Side-chain swaps in a nanobody modelled against a DUF306 domain

The starting design was a nanobody set against a DUF306 domain-containing protein from Bacteroidota, lying across several of the target's strands and the loops beside them. All structures and outcomes here were computed, with predicted interface quality and no assay deciding each comparison.

Target sequence: MINRFLLIFALVTFFCCQKEDFQNNLAETILGNWNIEEGGNFFFEKDSFSASLGCNTFFGEIKITDETINFYLIASTKIGCNDQLRQLEEQFVLLLENSTLIFNIDENLAKLYNSERELIFTLYRK

Starting nanobody: QVQLQESGGGLVQAGGSLRLSCAGSGRLTDDLVIAWFRQAPGKEREFVSSIDLGRSSTVYRDSVKGRFTIARDNAANAVYLQMNSLKPEDTAVYYCAAFDFSTRRLYWGQGTQVTVSS

The two are predicted to dock like this:
Amino acid sequence: MINRFLLIFALVTFFCCQKEDFQNNLAETILGNWNIEEGGNFFFEKDSFSASLGCNTFFGEIKITDETINFYLIASTKIGCNDQLRQLEEQFVLLLENSTLIFNIDENLAKLYNSERELIFTLYRK
Amino acid sequence: QVQLQESGGGLVQAGGSLRLSCAGSGRLTDDLVIAWFRQAPGKEREFVSSIDLGRSSTVYRDSVKGRFTIARDNAANAVYLQMNSLKPEDTAVYYCAAFDFSTRRLYWGQGTQVTVSS
């Protein structure tokens, strides 16, 4: 009887602490490594990012405010890519430079929308 | 980890040349991309050029292609930006940055002033 109550109390305390930390830091939930659904990855830090679509690496600064991300000062490597990847990379840079992205996170899934609420990226946490 | 120091800025007449240097506090490894950015008075900071130290591949902003050259100097443990055919529009504070592939962190230098007089 006493051991069952102690086990339940310990489990409840453990879950509360983990869930509270998760829920209190919504803006921090976008930080870290993410796979892009169609290929490639993002890595978000507080003030910087990097990304790859499978060829070149892009990096620069970000500003995260509430649920938005803005991209600044983007630089990249210059590896020869096939034509499909080169075209995707050109579109990717233009998208980042010209968009405020709004993110919605549900645990290990993030959806990033533009200001017109069009879905731009679906990300899965690594 | 990596501390960057720019040098080589100064005053130069239009049509002239300058060489900027970006030196690291530690060994510049093949895991880095070194990039130059610049900020003119009253304008946003902008990309100028980069070099992937592992591949020696380079990128240039269109407005500087053919005039600027970025390259690694292993003996000096530095990356330089050779700036030729300088124009008044090239006047800016030039910043060196390093992206480390192994940590995915971005580091900035303090900047060096380049002034091109007409």

Residues are numbered sequentially along each chain, without an antibody numbering scheme. The binder's CDR3 met the target's strands around Phe43, Ser50 and Phe59. Its framework residues Phe37, Arg45, Phe47 and Trp108 covered target Glu61, Leu73 and Ala75, and CDR2 reached target Lys78 and Ile79. Each mutant was made from the running best, initially this design, and compared with it.

The first mutant changed binder Phe99 to Trp, in CDR3, where the phenyl ring rested on target Ser50, Thr57 and Phe59. It was predicted to associate far less readily than the running best. No reliable pose emerged, which suggested that the larger indole did not fit there.

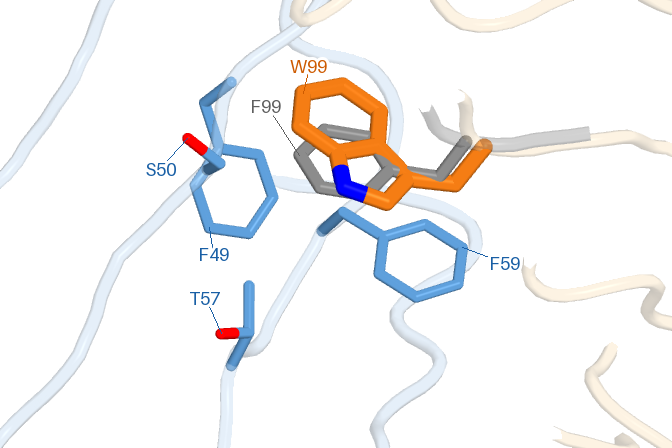
Phe99 to Trp beside target Ser50, Thr57 and Phe59, with the old side chain gray, the new one orange and target residues blue. The close-ups each come from a single predicted structure, whose polar contacts are dashed; the text counts only contacts that most of the models share.

Binder Ser50 to His, in CDR2, was paired with Phe101 to Tyr, in CDR3. The serine had grazed target Ser76, and the phenylalanine lay against target Thr57 and Thr77. This form was expected to grip the target much less tightly. Its placement was uncertain, and either added bulk or the new hydroxyl could have been responsible.

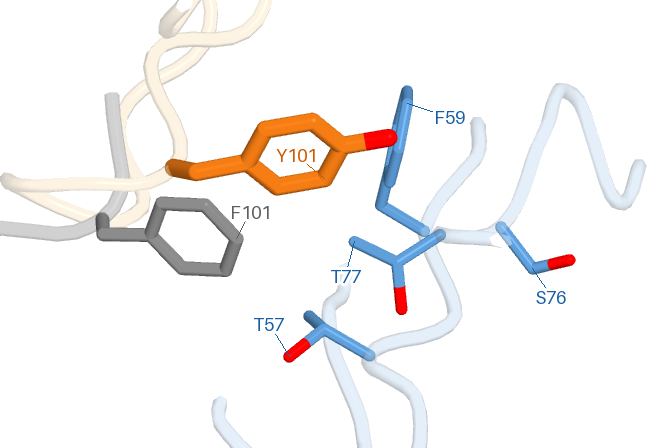
Phe101 to Tyr near target Thr57, Ser76 and Thr77.

Next came binder Val33 to Ser, in CDR1, with Asp52 to Asn, in CDR2. The valine sat on target Phe59, while the aspartate only brushed target Thr77. The pair sharply reduced predicted binding and left no dependable complex. Losing nonpolar cover for Phe59 was a plausible cause, though the lost charge could also have mattered.

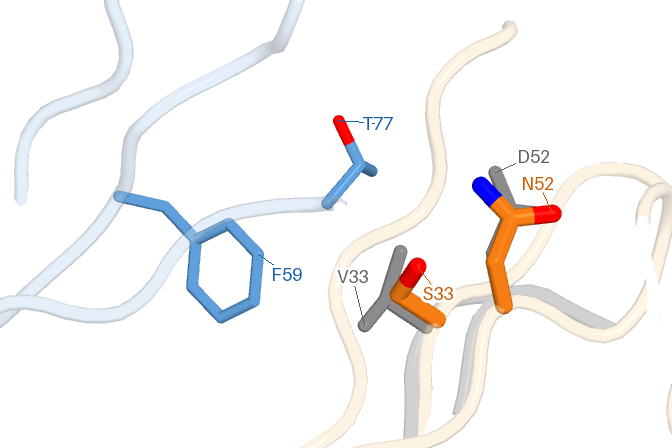
Val33 to Ser and Asp52 to Asn with target Phe59 and Thr77.

Another mutant combined binder Ala35 to His, in CDR1, with Arg55 to Met, in CDR2. The alanine had no consistent target contact, and the arginine leaned on target Ile79. Computed affinity fell steeply, and the binder could not be placed with confidence. Histidine may have crowded the nanobody's own structure, but the contacts did not identify a cause.

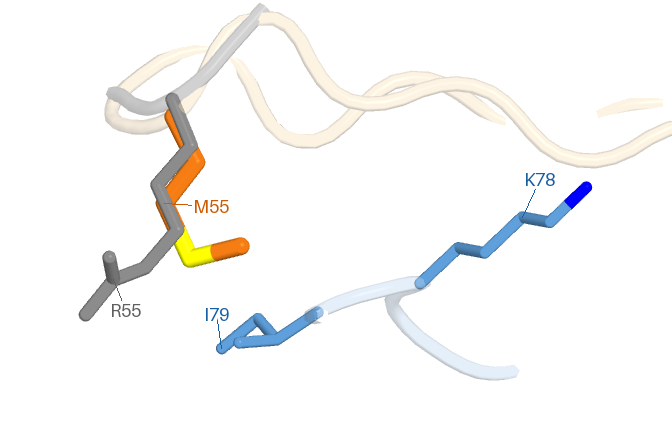
Arg55 to Met, laid onto the earlier pose, near target Lys78 and Ile79.

Binder Phe101 to Arg was then tested alone, replacing the ring against target Thr57 and Thr77. The change was about neutral for predicted binding and was not kept. Arginine only skimmed both threonines, and binder Lys65 came near the like charge of target Lys78. An aromatic ring at 101 appeared dispensable.

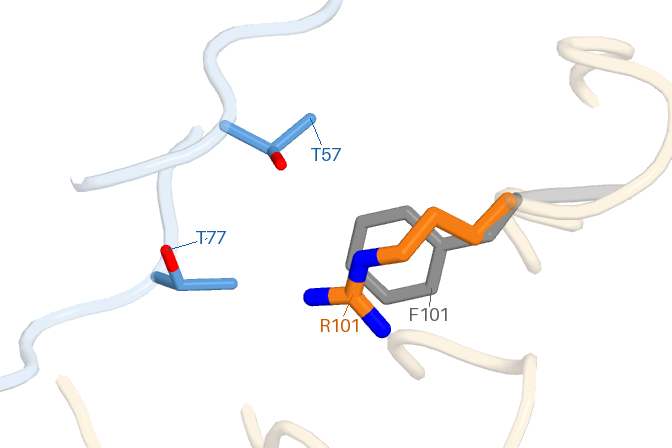
Phe101 to Arg beside target Thr57 and Thr77.

Binder Arg104 to Tyr and Leu106 to Asn altered CDR3 together. The arginine hydrogen-bonded to target Asn41 and Ser50, including the serine's backbone, and lay against Phe43 and Ser50; the leucine covered target Ser48, Phe59 and Gly60. The variant was predicted to associate far less readily and had no settled pose. Tyrosine probably could not reproduce the arginine's several bonds, nor asparagine the leucine's nonpolar fit, though their effects were inseparable.

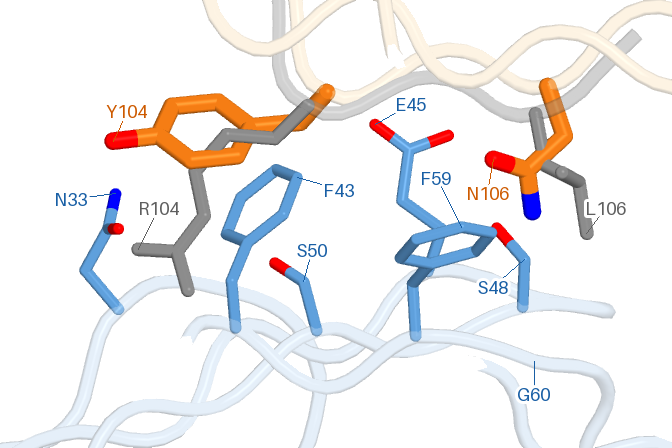
Arg104 to Tyr and Leu106 to Asn, laid onto the earlier pose, with target Phe43, Ser48, Ser50, Phe59 and Gly60.

Binder Phe99 to Leu with Arg104 to Phe changed two residues that both touched target Ser50. This form was expected to hold the target much less tightly. No convincing pose remained. One swap removed a flat ring from target Phe59 and the other removed hydrogen-bond donors, and either might have sufficed.

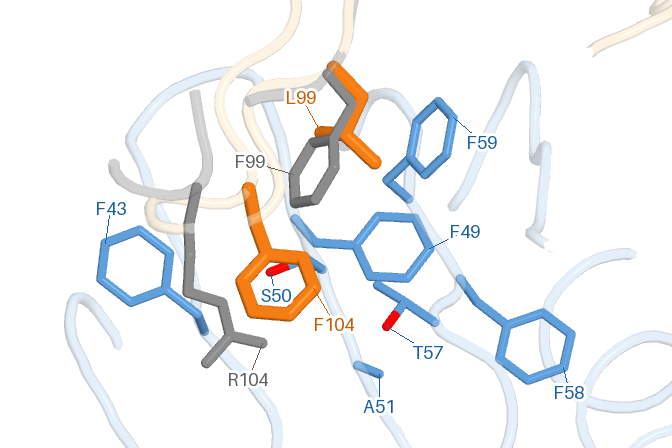
Arg104 to Phe and Phe99 to Leu, laid onto the earlier pose, with target Phe43, Ser50, Thr57 and Phe59.

Binder Asp52 to Ser, at the faint contact with target Thr77, accompanied Phe99 to Ile, over target Ser50, Thr57 and Phe59. Together they greatly reduced modelled binding and left the arrangement unresolved. Branched isoleucine may have been a poor substitute for the ring, although this was also another failed pair lacking Asp52.

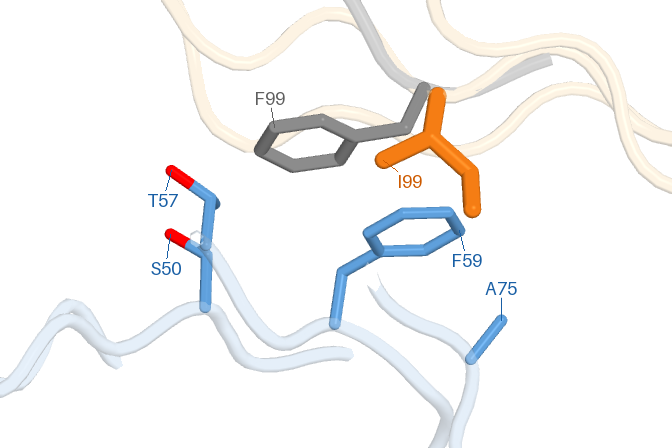
Phe99 to Ile, laid onto the earlier pose, near target Ser50, Thr57 and Phe59.

Binder Phe101 to Ile put an aliphatic side chain where the ring met target Thr57 and Thr77. Predicted affinity stayed roughly level, and the running best stood. Isoleucine kept only a glancing contact with Thr77, again suggesting that the ring had contributed little.

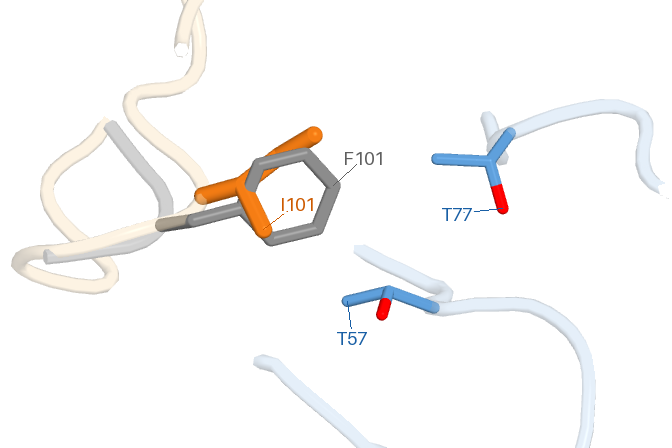
Phe101 to Ile beside target Thr57 and Thr77.

Binder Val59 to Asp introduced an acid into CDR2, where the valine lay against target Lys78. The swap helped predicted binding, and this mutant became the running best. Aspartate kept the contact and placed a negative charge beside the lysine's positive one, the likely source of the gain.

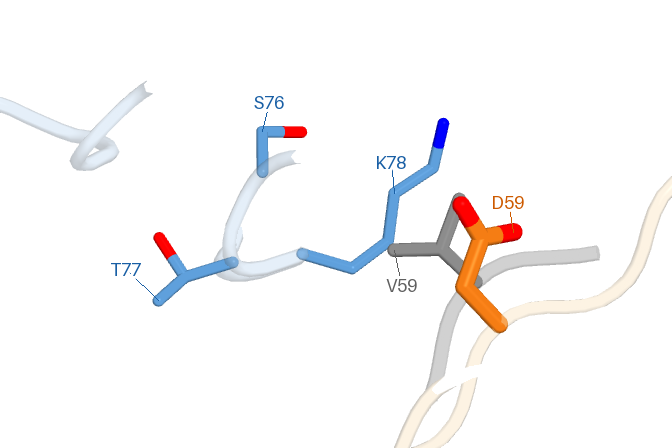
Val59 to Asp near target Ser76, Thr77 and Lys78.

With Asp59 carried forward, binder Phe99 to Val was combined with Phe101 to Tyr. Both old rings touched target Thr57, with Phe99 also on Ser50 and Phe59, and Phe101 on Thr77. The variant was predicted to associate much less readily, without a trustworthy pose. Valine probably left the space at 99 underfilled, but tyrosine's share was unknown.

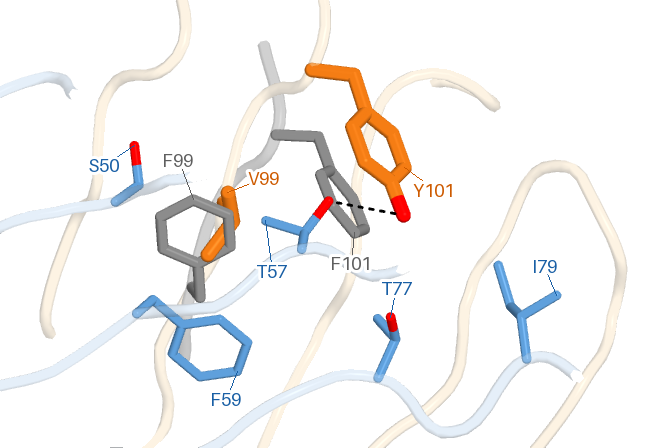
Phe99 to Val and Phe101 to Tyr with target Ser50, Thr57, Phe59 and Thr77.

The same two binder rings flanking target Thr57 were then swapped differently, Phe99 to Leu and Phe101 to Asp. The expected grip was far weaker, and the binder again lacked a clear placement. Every replacement of Phe99 had now fared badly, consistent with a need for its size and shape, although only tryptophan had been tested alone.

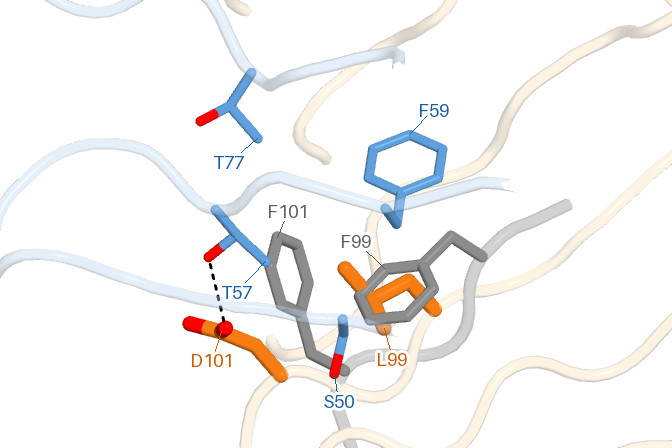
Phe99 to Leu and Phe101 to Asp with target Ser50, Thr57, Phe59 and Thr77.

Binder Val33 to Leu enlarged the residue on target Phe59, while Arg104 to Val shortened the one bonded to target Asn41 and Ser50 and resting on Phe43. These swaps markedly reduced predicted binding. Leu33 still touched Phe59 and Val104 still touched Phe43, but the hydrogen bonds from 104 were gone. That loss was the likeliest explanation, though an effect of Leu33 could not be excluded.

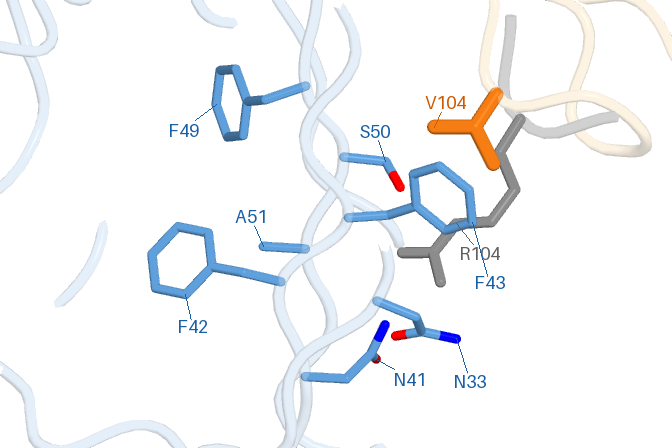
Arg104 to Val near target Asn41, Phe43 and Ser50.

Binder Arg55 to Lys and Arg105 to Lys each preserved a positive charge. Arg55 lay on target Ile79, and in the running best Arg105, in CDR3, rested against target Glu45 and formed a salt bridge with it. Computed affinity rose, and both swaps were carried forward. Lys55 stayed on Ile79 and Lys105 kept the salt bridge. Binder Phe37 gained contact with target Ala75, and binder Ser50 hydrogen-bonded to the backbone of target Ser76, hinting at a small reseating that neither swap could claim alone.

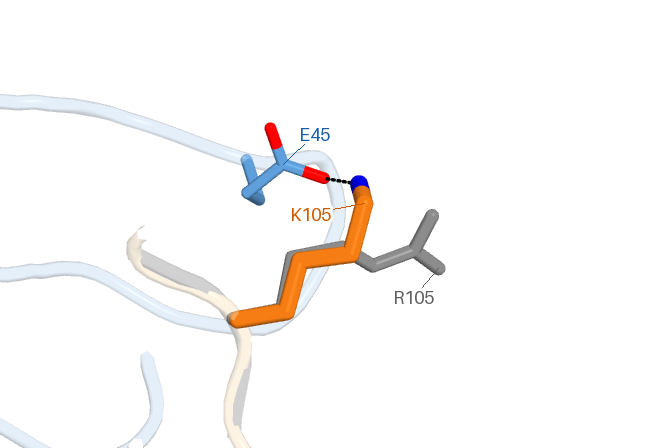
Arg105 to Lys beside target Glu45.

Binder Asp59 to Val, at a position now salt-bridged to target Lys78, was paired with Ser102 to Asp, at a CDR3 position without stable target contact. The change hurt predicted binding and was dropped. Valine touched Lys78 but could not pair with its charge, Asp102 found no steady partner, and binder Phe37 lost target Ala75. This fitted the earlier benefit of Asp59, although Asp102 might have contributed.

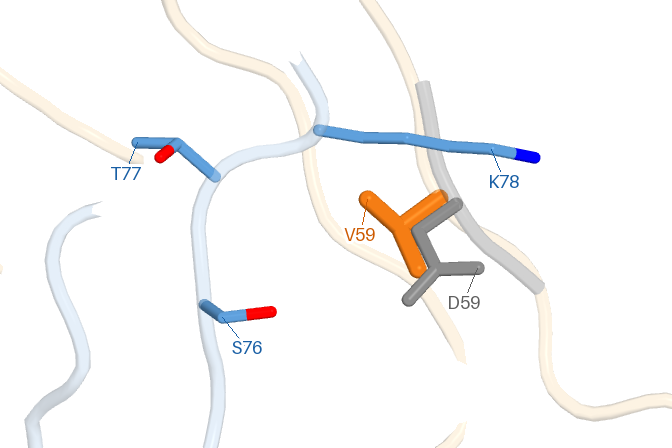
Asp59 to Val near target Ser76, Thr77 and Lys78.

Binder Lys55 to Arg restored the original residue on target Ile79, alongside Phe101 to Leu against target Thr57 and Thr77. The variant was predicted to associate more readily and became the running best. Both positions kept their partners. Binder Arg104 added packing against target Ser50 and Lys105 against target Glu45, while the recently gained contacts with target Ala75 and Ser76 lapsed. Leucine may have let CDR3 settle better, but its effect was not separated from that of Arg55.

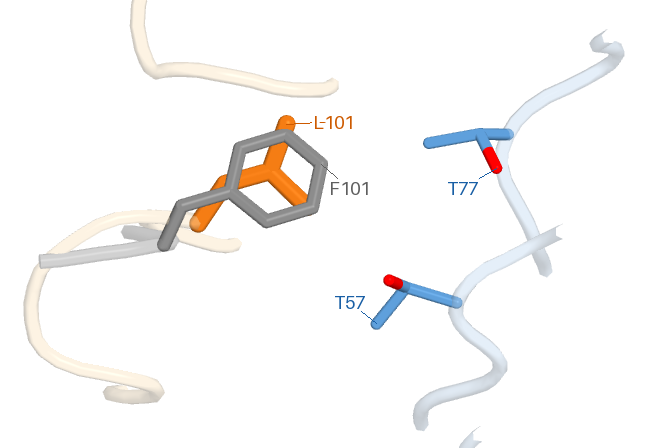
Phe101 to Leu beside target Thr57 and Thr77.

Binder Leu106 to Ile moved the branch point of the side chain covering target Ser48, Phe59 and Gly60. This form was expected to grip far less tightly. Isoleucine retained Phe59 and Gly60 but lost Ser48. Since size and nonpolar character were unchanged, the site appeared to depend on leucine's particular shape.

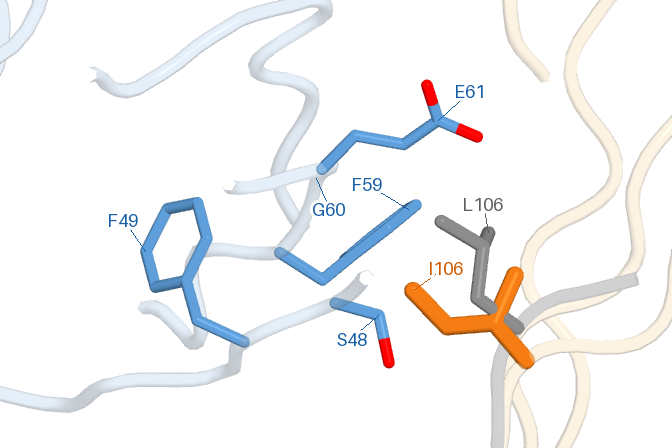
Leu106 to Ile near target Ser48, Phe59 and Gly60.

Binder Leu101 to Lys placed a charge at the contact with target Thr57 and Thr77. It reduced modelled binding and was not kept. Lysine lost Thr57 and barely reached Thr77. Arginine and isoleucine had similarly faint contacts at no cost relative to phenylalanine, so the drop may have reflected an advantage particular to leucine.

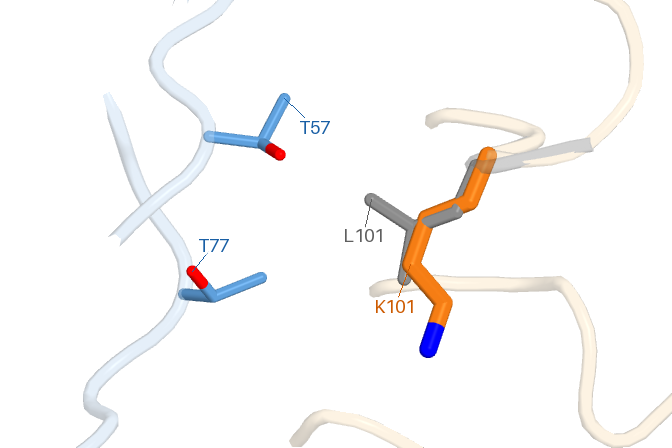
Leu101 to Lys beside target Thr57 and Thr77.

The best design overall carried Val59 to Asp, Phe101 to Leu and Arg105 to Lys, with Arg55 restored. Its interface was confidently modelled, and its predicted binding was far better than that of the starting design.

Final nanobody: QVQLQESGGGLVQAGGSLRLSCAGSGRLTDDLVIAWFRQAPGKEREFVSSIDLGRSSTDYRDSVKGRFTIARDNAANAVYLQMNSLKPEDTAVYYCAAFDLSTRKLYWGQGTQVTVSS

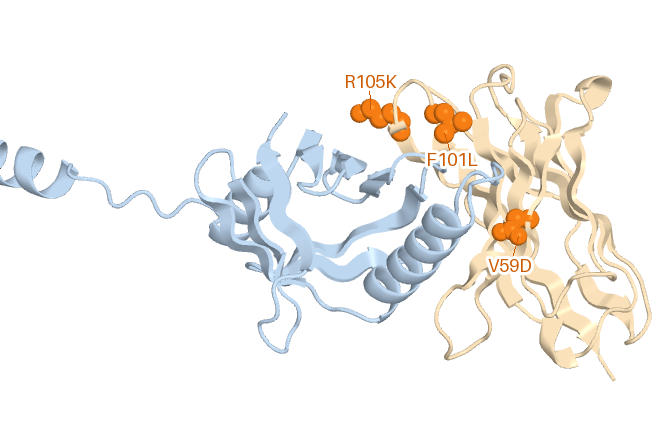
The final complex, with the target pale blue, the binder pale orange and side chains differing from the start as orange spheres.

The predictions favored a closely fitted nonpolar cluster around target Phe59, made of binder Phe99, Leu106 and probably Val33, with Arg104 donating hydrogen bonds to target Asn41 and Ser50. Around it they favored complementary charges, Asp59 for target Lys78 and Lys105 for target Glu45, with Arg55 on target Ile79. Position 101 was more permissive, with leucine in the best design. The framework contacts with target Glu61, Leu73 and Ala75 persisted but were never tested by a swap. The predictions argued against resizing Phe99, moving the branch of Leu106, putting lysine at 101, or giving up the hydrogen bonds of Arg104 or the acid at 59.